# Side-chain replacements in an antibody Fv against an EthD domain protein

Target, an EthD domain-containing protein from Pseudomonadota: MSASLVILATRPPEWSREQFTTWWRSEHADYAKKLPGLAAYRHGEVTFDYDHPEGPAWDGHAVLTFASREVLDAALRSPEWAAAVAHVGKMKGKRIALITDEVDLLARTTR

Starting Fv: VH: QVQLQESGPGLVKPSETLSLTCAVSGHTSTSGVSWGWIRQPPGRGLEWIGSIDYKRYTYTNPSLKSRATISVDTSKNQFSLKLNSVTAADTAVYYCARTRENQRFFAYWGQGTLVTVSS VL: DIQLTQSPSFLSASVGDRVTIICRASQGIKKVLAWYQQKPGKAPKLLIYAATYLESGVPSRFSGSGSGTEFTLTISSLQPEDFATYYCQQGFLFPFTFGQGTKVEIK

Structure prediction before any mutation:
Amino acid sequence: MSASLVILATRPPEWSREQFTTWWRSEHADYAKKLPGLAAYRHGEVTFDYDHPEGPAWDGHAVLTFASREVLDAALRSPEWAAAVAHVGKMKGKRIALITDEVDLLARTTR
Amino acid sequence: QVQLQESGPGLVKPSETLSLTCAVSGHTSTSGVSWGWIRQPPGRGLEWIGSIDYKRYTYTNPSLKSRATISVDTSKNQFSLKLNSVTAADTAVYYCARTRENQRFFAYWGQGTLVTVSS
Amino acid sequence: DIQLTQSPSFLSASVGDRVTIICRASQGIKKVLAWYQQKPGKAPKLLIYAATYLESGVPSRFSGSGSGTEFTLTISSLQPEDFATYYCQQGFLFPFTFGQGTKVEIK
């Protein structure tokens, strides 16, 4: 059963959405790619928020997937995780981080 | 300071293609922006023709399905409308418009250009 | 398609009056609704976006309210320059649609 870290984030007030997306997908992503046991890494840019049509409540999300909860937990204790957190440290956007067990409800069972 | 200006022929013959260009000035960030075409027949209400967003997804009114094409040329800061096989029912003032970073609400409009479809 | 119906279609009022225009949607659109003002020979001007937010540079006498299927544009004290046609527009689902308009005349 795969386990994922799901992050929602907003940009710093002084950054454009384009600056944030570029930084997050390039400069910051290089830190996250080094996490031990990382099996998949996806970003989504929020393009419209139906509950906040005046402007999205969140600018984007990231999903970091690991083969198991044990692998995810070990990654969060790693020096690579500490470096990634430090790289975020001066960026004053909001973030939430969620640990999830993922089930693919469209996946076919294979024997 | 964003300004939009329509250009194109004011007279188009039936069955031909209506072709309009919108020049955009006053550069700003394009993230979350959509560019749209809206028309208004003389003395009538507003009809959304279609939009293209900053991700290049194109949306058109099903009533104009397959006749309308919207495109963007970022090197020229322009976006365009082509409407094929026009009839007298396509006679209208055509507006180009742009949203802020909210994609759905048109904050900037061109002055409008009347296009008459007549033989 | 989501149909927007405005009430009234025509309105005559005096300077200083409180004016209310209603927009009804054929299905729920949350707050994905804008109001525009259009004067003769001019392009529409955005007044209110996301049902309740005042566009920059628009006088505070304009306000919007509502969600779901019923929305209201209010002009708290009508001014001579408010003589125009007002349109609502939904951006919830494509195609975007407009109300039929409300023409406001000053007595």

The site combined helical residues R17, E18, T21 and R25, the strand residue E45, and a loop stretch comprising V46, T47, F48, Y50, D51, P53, E54 and P56. Target residues carry no prefix here, while antibody residues are marked H: (heavy) or L: (light) and numbered sequentially along each chain.

In the starting design, H:Y54 and H:K55 of CDR-H2 met E45, and CDR-H3 reached the T47 backbone, F48 and P53. The light chain lay along the loop from F48 to E54, with a salt bridge between L:K30 and D51.

All structures and binding outcomes below were computed, and none was measured. Each mutant was compared with its parent, the best design up to that point.

## L:A50->P

L:A50->P was expected to hurt binding severely. The CDR-L2 alanine had nestled against P53 and E54, whereas the mutant could not be placed reliably on the target. Proline may have distorted the antibody loop or crowded a close fit, and the replacement was dropped.

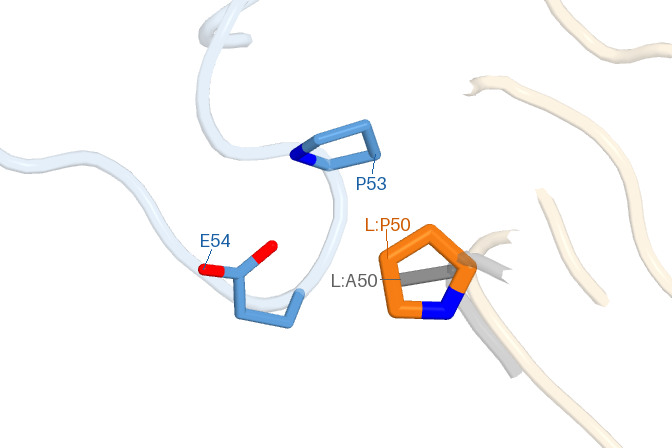
L:A50->P beside P53 and E54, with the old side chain gray, the new one orange and target residues blue. Throughout, dashed lines are the polar contacts of just the one model drawn; some don't hold up in repeat predictions, and the text doesn't count them.

## H:Y54->H

H:Y54->H came out level with the parent in the prediction. The CDR-H2 tyrosine had hydrogen-bonded to E45, and the shorter histidine made no consistent contact. That bond appeared dispensable, perhaps because H:K55 also engaged E45. With nothing gained, tyrosine stayed.

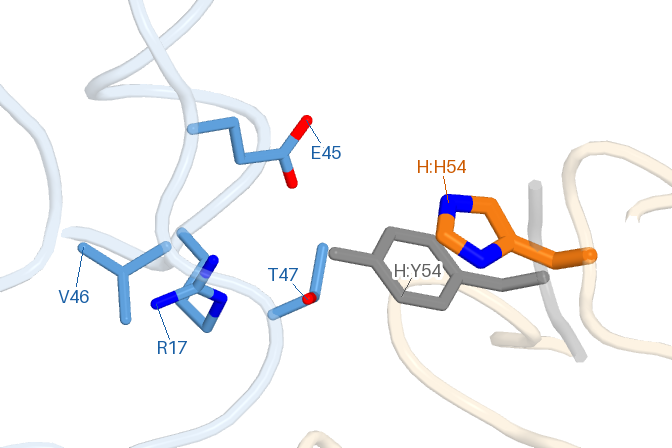
H:Y54->H with target residues R17, E45, V46 and T47.

## H:G32->E

By the model, H:G32->E left the likelihood of binding about the same. Glycine in CDR-H1 had only grazed R17. Glutamate rested against T47 without forming a salt bridge to R17, and elsewhere L:K30 fitted against D51. These added contacts brought no evident benefit, so the parent stood.

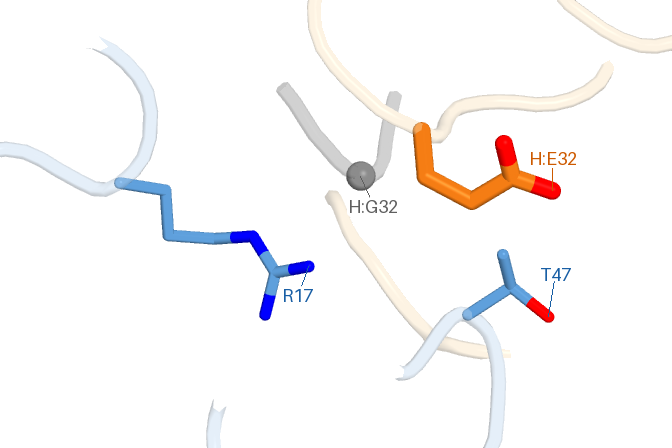
H:G32->E with target residues R17 and T47.

## H:S29->P

H:S29->P was expected neither to help nor to hurt. Neither serine nor proline held a contact with the target from this CDR-H1 position. A hydrogen bond appeared elsewhere, between H:N102 and the P53 backbone, but the replacement was not kept.

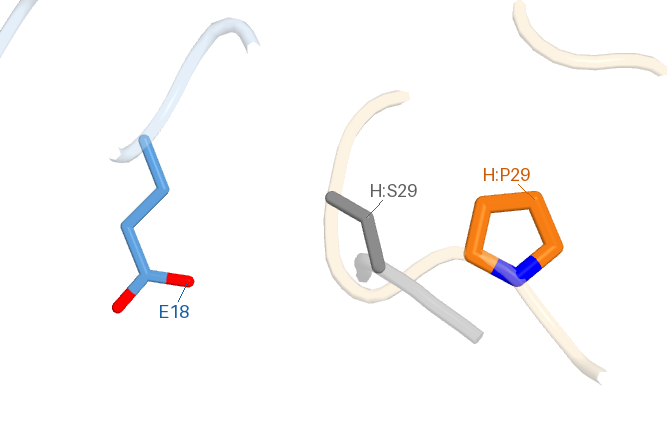
H:S29->P with target residue E18.

## H:N102->K

H:N102->K came out ahead in the prediction and became the new parent. The CDR-H3 asparagine had merely brushed F48, P53 and E54. Lysine formed a salt bridge with E45, hydrogen-bonded to the V46 backbone, and lay against R17, V46, T47 and P56. Its neighbor H:E101 also gained packing and a salt bridge with R17.

Lysine's long hydrocarbon stem and charged tip plausibly suited a patch offering nonpolar surface, a backbone acceptor and a carboxylate together. Some of the gain may have come through H:E101.

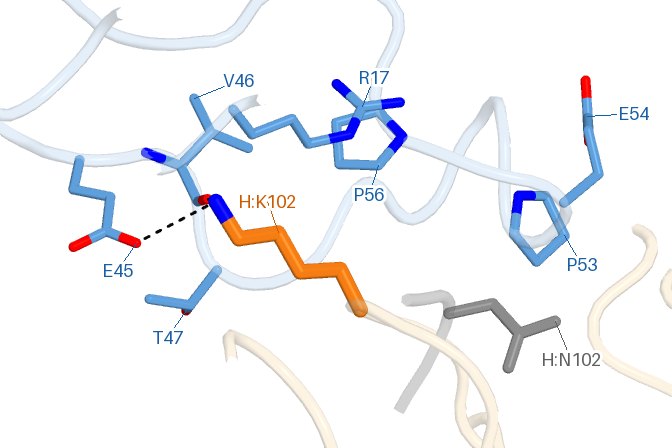
H:N102->K with target residues R17, E45, V46, T47, P53, E54 and P56.

## H:Q103->R

The prediction for H:Q103->R was essentially unchanged. In the new parent, this CDR-H3 glutamine hydrogen-bonded to the backbone of E54. Arginine preserved that bond and added packing against E54, but its positive charge found no salt bridge. Either side chain seemed able to serve the backbone, and glutamine was retained.

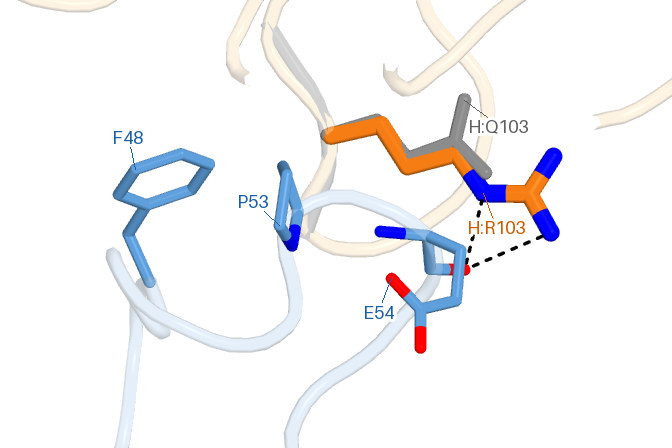
H:Q103->R with target residues F48, P53 and E54.

## H:R104->G

H:R104->G made the Fv far less likely to bind, by the model. The parent's CDR-H3 arginine lay against F48 and hydrogen-bonded to Y50, while the mutant yielded no trustworthy binding arrangement. Glycine removed the side chain behind both interactions and may also have loosened the antibody loop. It was discarded.

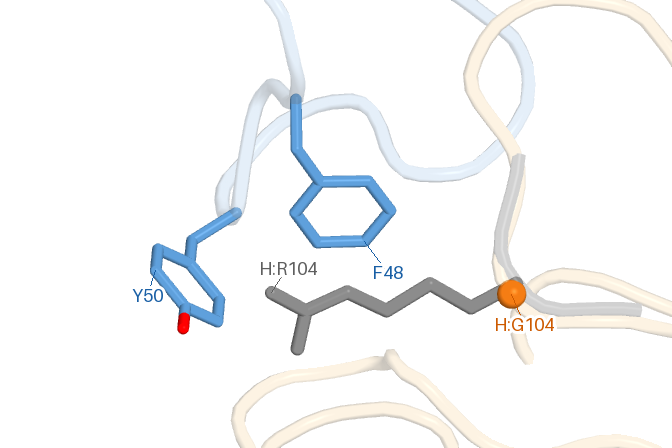
H:R104->G with target residues F48 and Y50.

## H:E101->Q

H:E101->Q fell behind the parent in the prediction. This CDR-H3 glutamate had both leaned on R17 and formed a salt bridge with it. Glutamine, similar in size but neutral, hydrogen-bonded to E18 instead. The comparison suggested that the charge pair was worth more than the substitute bond, and glutamate stayed.

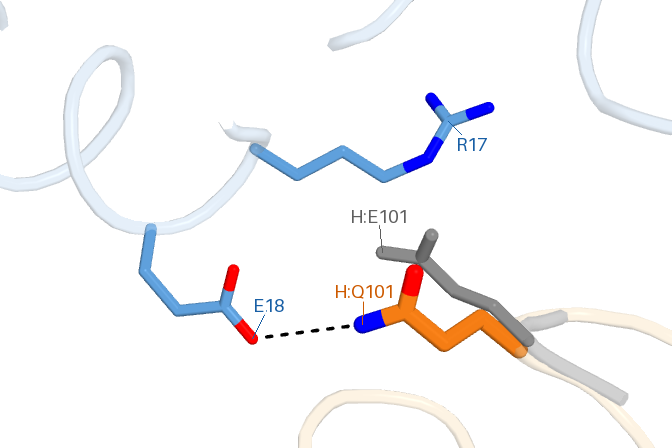
H:E101->Q with target residues R17 and E18.

## L:Y49->T

L:Y49->T was expected to hurt binding. Although a framework residue, the tyrosine sat against E54, a contact that threonine did not sustain. The short, branched side chain probably could not span the distance covered by the ring, and it was not adopted.

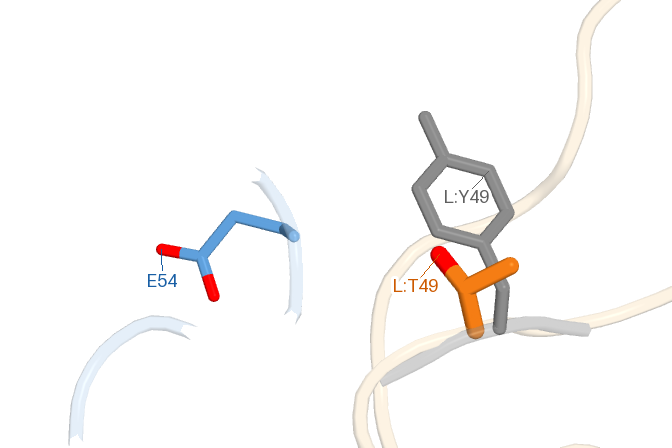
L:Y49->T with target residue E54.

## L:Y53->K

With L:Y53->K, the Fv was about as likely to bind as the parent, by the model. The CDR-L2 tyrosine had offered E54 both packing and a hydrogen bond. Lysine kept only the packing and made no salt bridge, although its positive charge near the acid may have offset the lost bond. The parent remained in place.

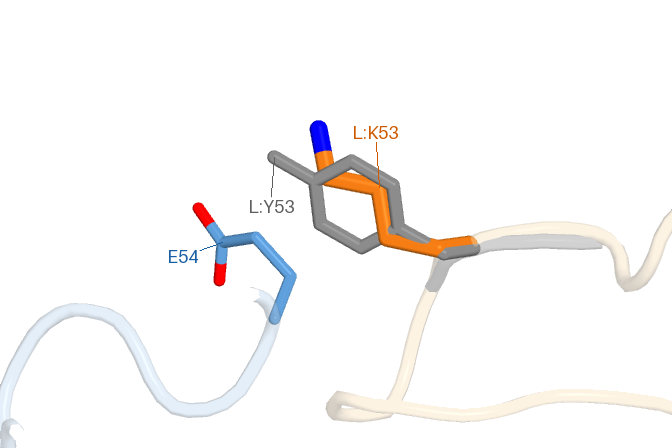
L:Y53->K with target residue E54.

## H:R104->M

H:R104->M came out behind in the prediction and was set aside. Methionine preserved the contact with F48 but lost arginine's hydrogen bond to Y50. The potentially repulsive approach of H:K55 to R25 also disappeared, without rescuing the mutant. Covering F48 was apparently only part of arginine's contribution.

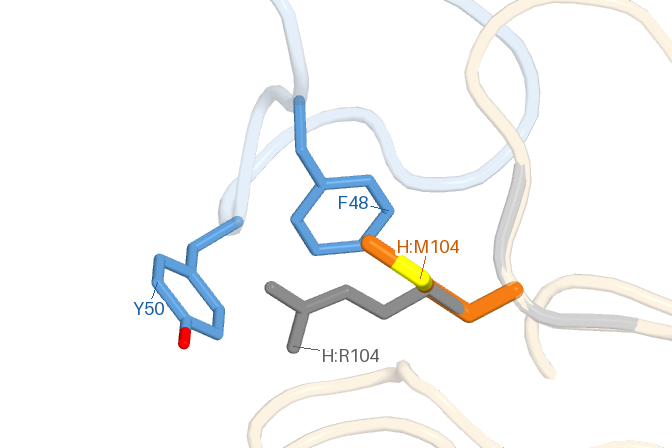
H:R104->M with target residues F48 and Y50.

## H:F105->P

By the model, H:F105->P was less likely to bind. The CDR-H3 phenylalanine had rested on P53, a favorable kind of pairing between an aromatic ring and a proline ring. The introduced proline had no lasting target contact and may also have constrained the backbone. Phenylalanine was kept.

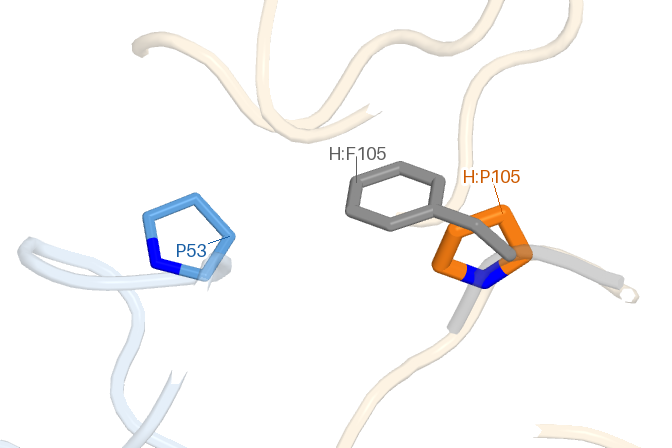
H:F105->P with target residue P53.

## L:L93->W

L:L93->W finished even with the parent in the prediction. Leucine in CDR-L3 had only skimmed Y50, and tryptophan settled into no regular contact despite its larger surface. The position seemed peripheral to the interface, and leucine stayed.

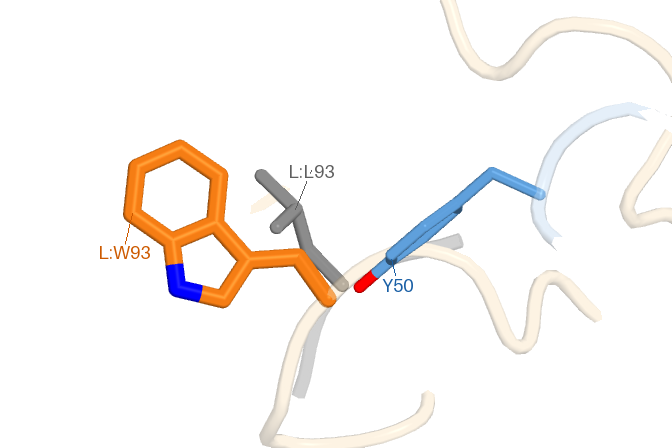
L:L93->W with target residue Y50.

## L:A50->Y

L:A50->Y came out far behind in the prediction and was rejected. Alanine's fit against P53 and E54 gave way to a complex that could not be modelled with confidence. Together with the proline result, this suggested a tight spot that accommodated a methyl group but neither ring, though the uncertain structures could not confirm a clash.

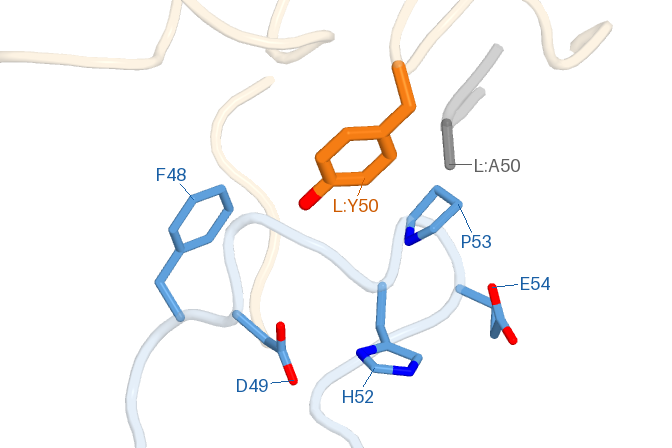
L:A50->Y with target residues F48, D49, H52, P53 and E54.

## L:Y53->Q

L:Y53->Q was expected to hurt binding and was not carried forward. Glutamine lost the hydrogen bond and scarcely reached E54, while H:K102 gained packing against E45 elsewhere. Since lysine had also lost the bond but held level, maintaining close contact with E54 seemed to matter more than that particular bond.

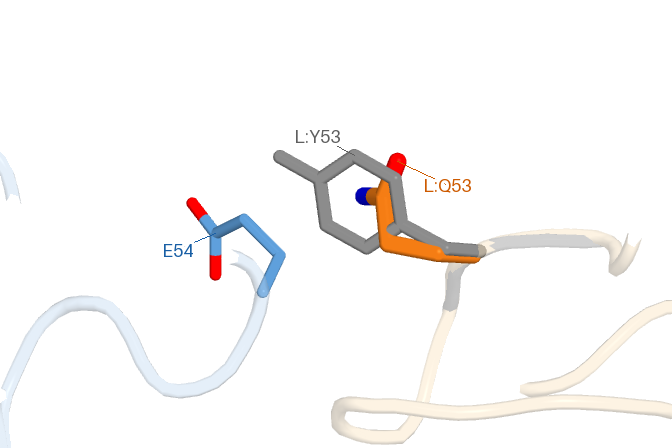
L:Y53->Q with target residue E54.

## H:F105->Y

The prediction put H:F105->Y behind the parent. Tyrosine lay against P53 just as phenylalanine had, so the contacts did not explain the decline. The added hydroxyl may have been poorly accommodated, and phenylalanine again remained.

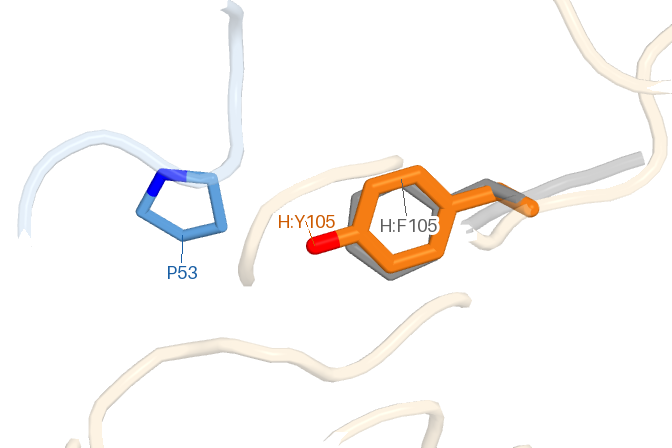
H:F105->Y with target residue P53.

## H:R104->W

H:R104->W left the Fv less likely to bind, by the model. Like methionine, tryptophan covered F48 without hydrogen-bonding to Y50. Neither a flexible nor an aromatic hydrophobe had matched arginine, which pointed to a role for its polar, charged end. Arginine was retained.

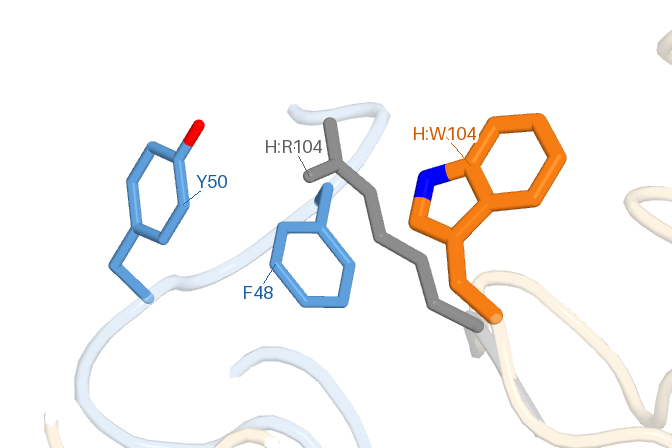
H:R104->W with target residues F48 and Y50.

## H:S31->Y

H:S31->Y was expected to help binding, and it was carried forward. The CDR-H1 serine had contacted only E18. Tyrosine lay against both R17 and E18 and hydrogen-bonded to E45. Its ring probably supplied a broad surface for the two helical side chains, while its hydroxyl extended to the strand.

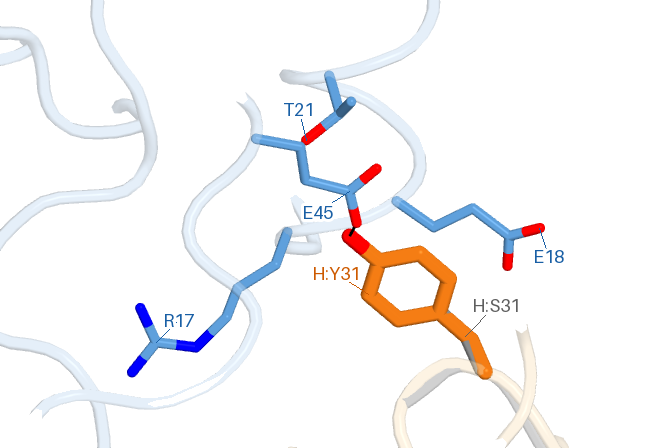
H:S31->Y with target residues R17, E18, T21 and E45.

## The resulting design

The best design overall carried H:N102->K + H:S31->Y: VH: QVQLQESGPGLVKPSETLSLTCAVSGHTSTYGVSWGWIRQPPGRGLEWIGSIDYKRYTYTNPSLKSRATISVDTSKNQFSLKLNSVTAADTAVYYCARTREKQRFFAYWGQGTLVTVSS VL: DIQLTQSPSFLSASVGDRVTIICRASQGIKKVLAWYQQKPGKAPKLLIYAATYLESGVPSRFSGSGSGTEFTLTISSLQPEDFATYYCQQGFLFPFTFGQGTKVEIK

It came out far ahead of the starting Fv in the prediction, with moderate confidence in the modelled interface. Both new side chains reached E45, joining H:Y54 and H:K55. In this structure H:K55 still sat near the like-charged R25, and H:R104 contacted F48 without the earlier hydrogen bond to Y50, which left the importance of that bond uncertain.

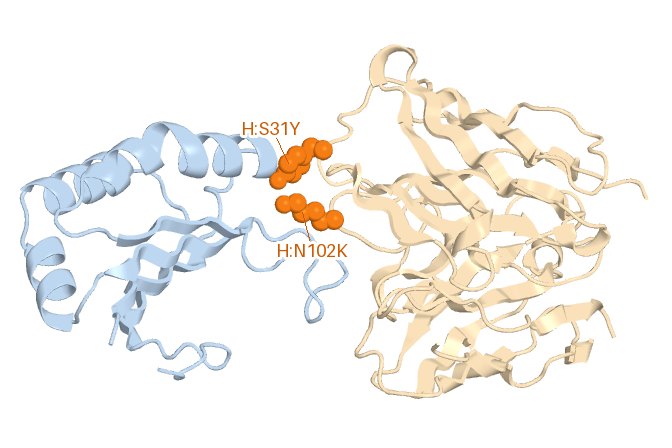
The whole final complex, with the target pale blue, the binder pale orange and side chains that differ from the start as orange spheres.

## What this target wants from a binder

Around R17 and E45, the predictions favored side chains that combined packing with a well-placed polar end: lysine at H:102 for E45 and the V46 backbone, tyrosine at H:31 for R17, E18 and E45, and glutamate at H:101 for R17. Both gains came from enlarging a residue that already bordered this site.

Along the target loop, they favored arginine at H:104 against F48, phenylalanine at H:105 against P53, and a small alanine at L:50 beside P53 and E54. E54 was best served by tyrosine at L:49 and by tyrosine or lysine at L:53. H:K55, L:K30, L:V32 and L:F92 also contributed contacts, but were never varied.

The replacements most to avoid, by the model, were proline or tyrosine at L:50 and glycine at H:104. Smaller predicted losses came from hydrophobes at H:104, neutralizing H:101, proline or tyrosine at H:105, and shortening L:49 or L:53 until it drew away from E54. The replacements tried at H:29, H:32, H:54, H:103 and L:93 were tolerated but offered no predicted gain, even where they added contacts.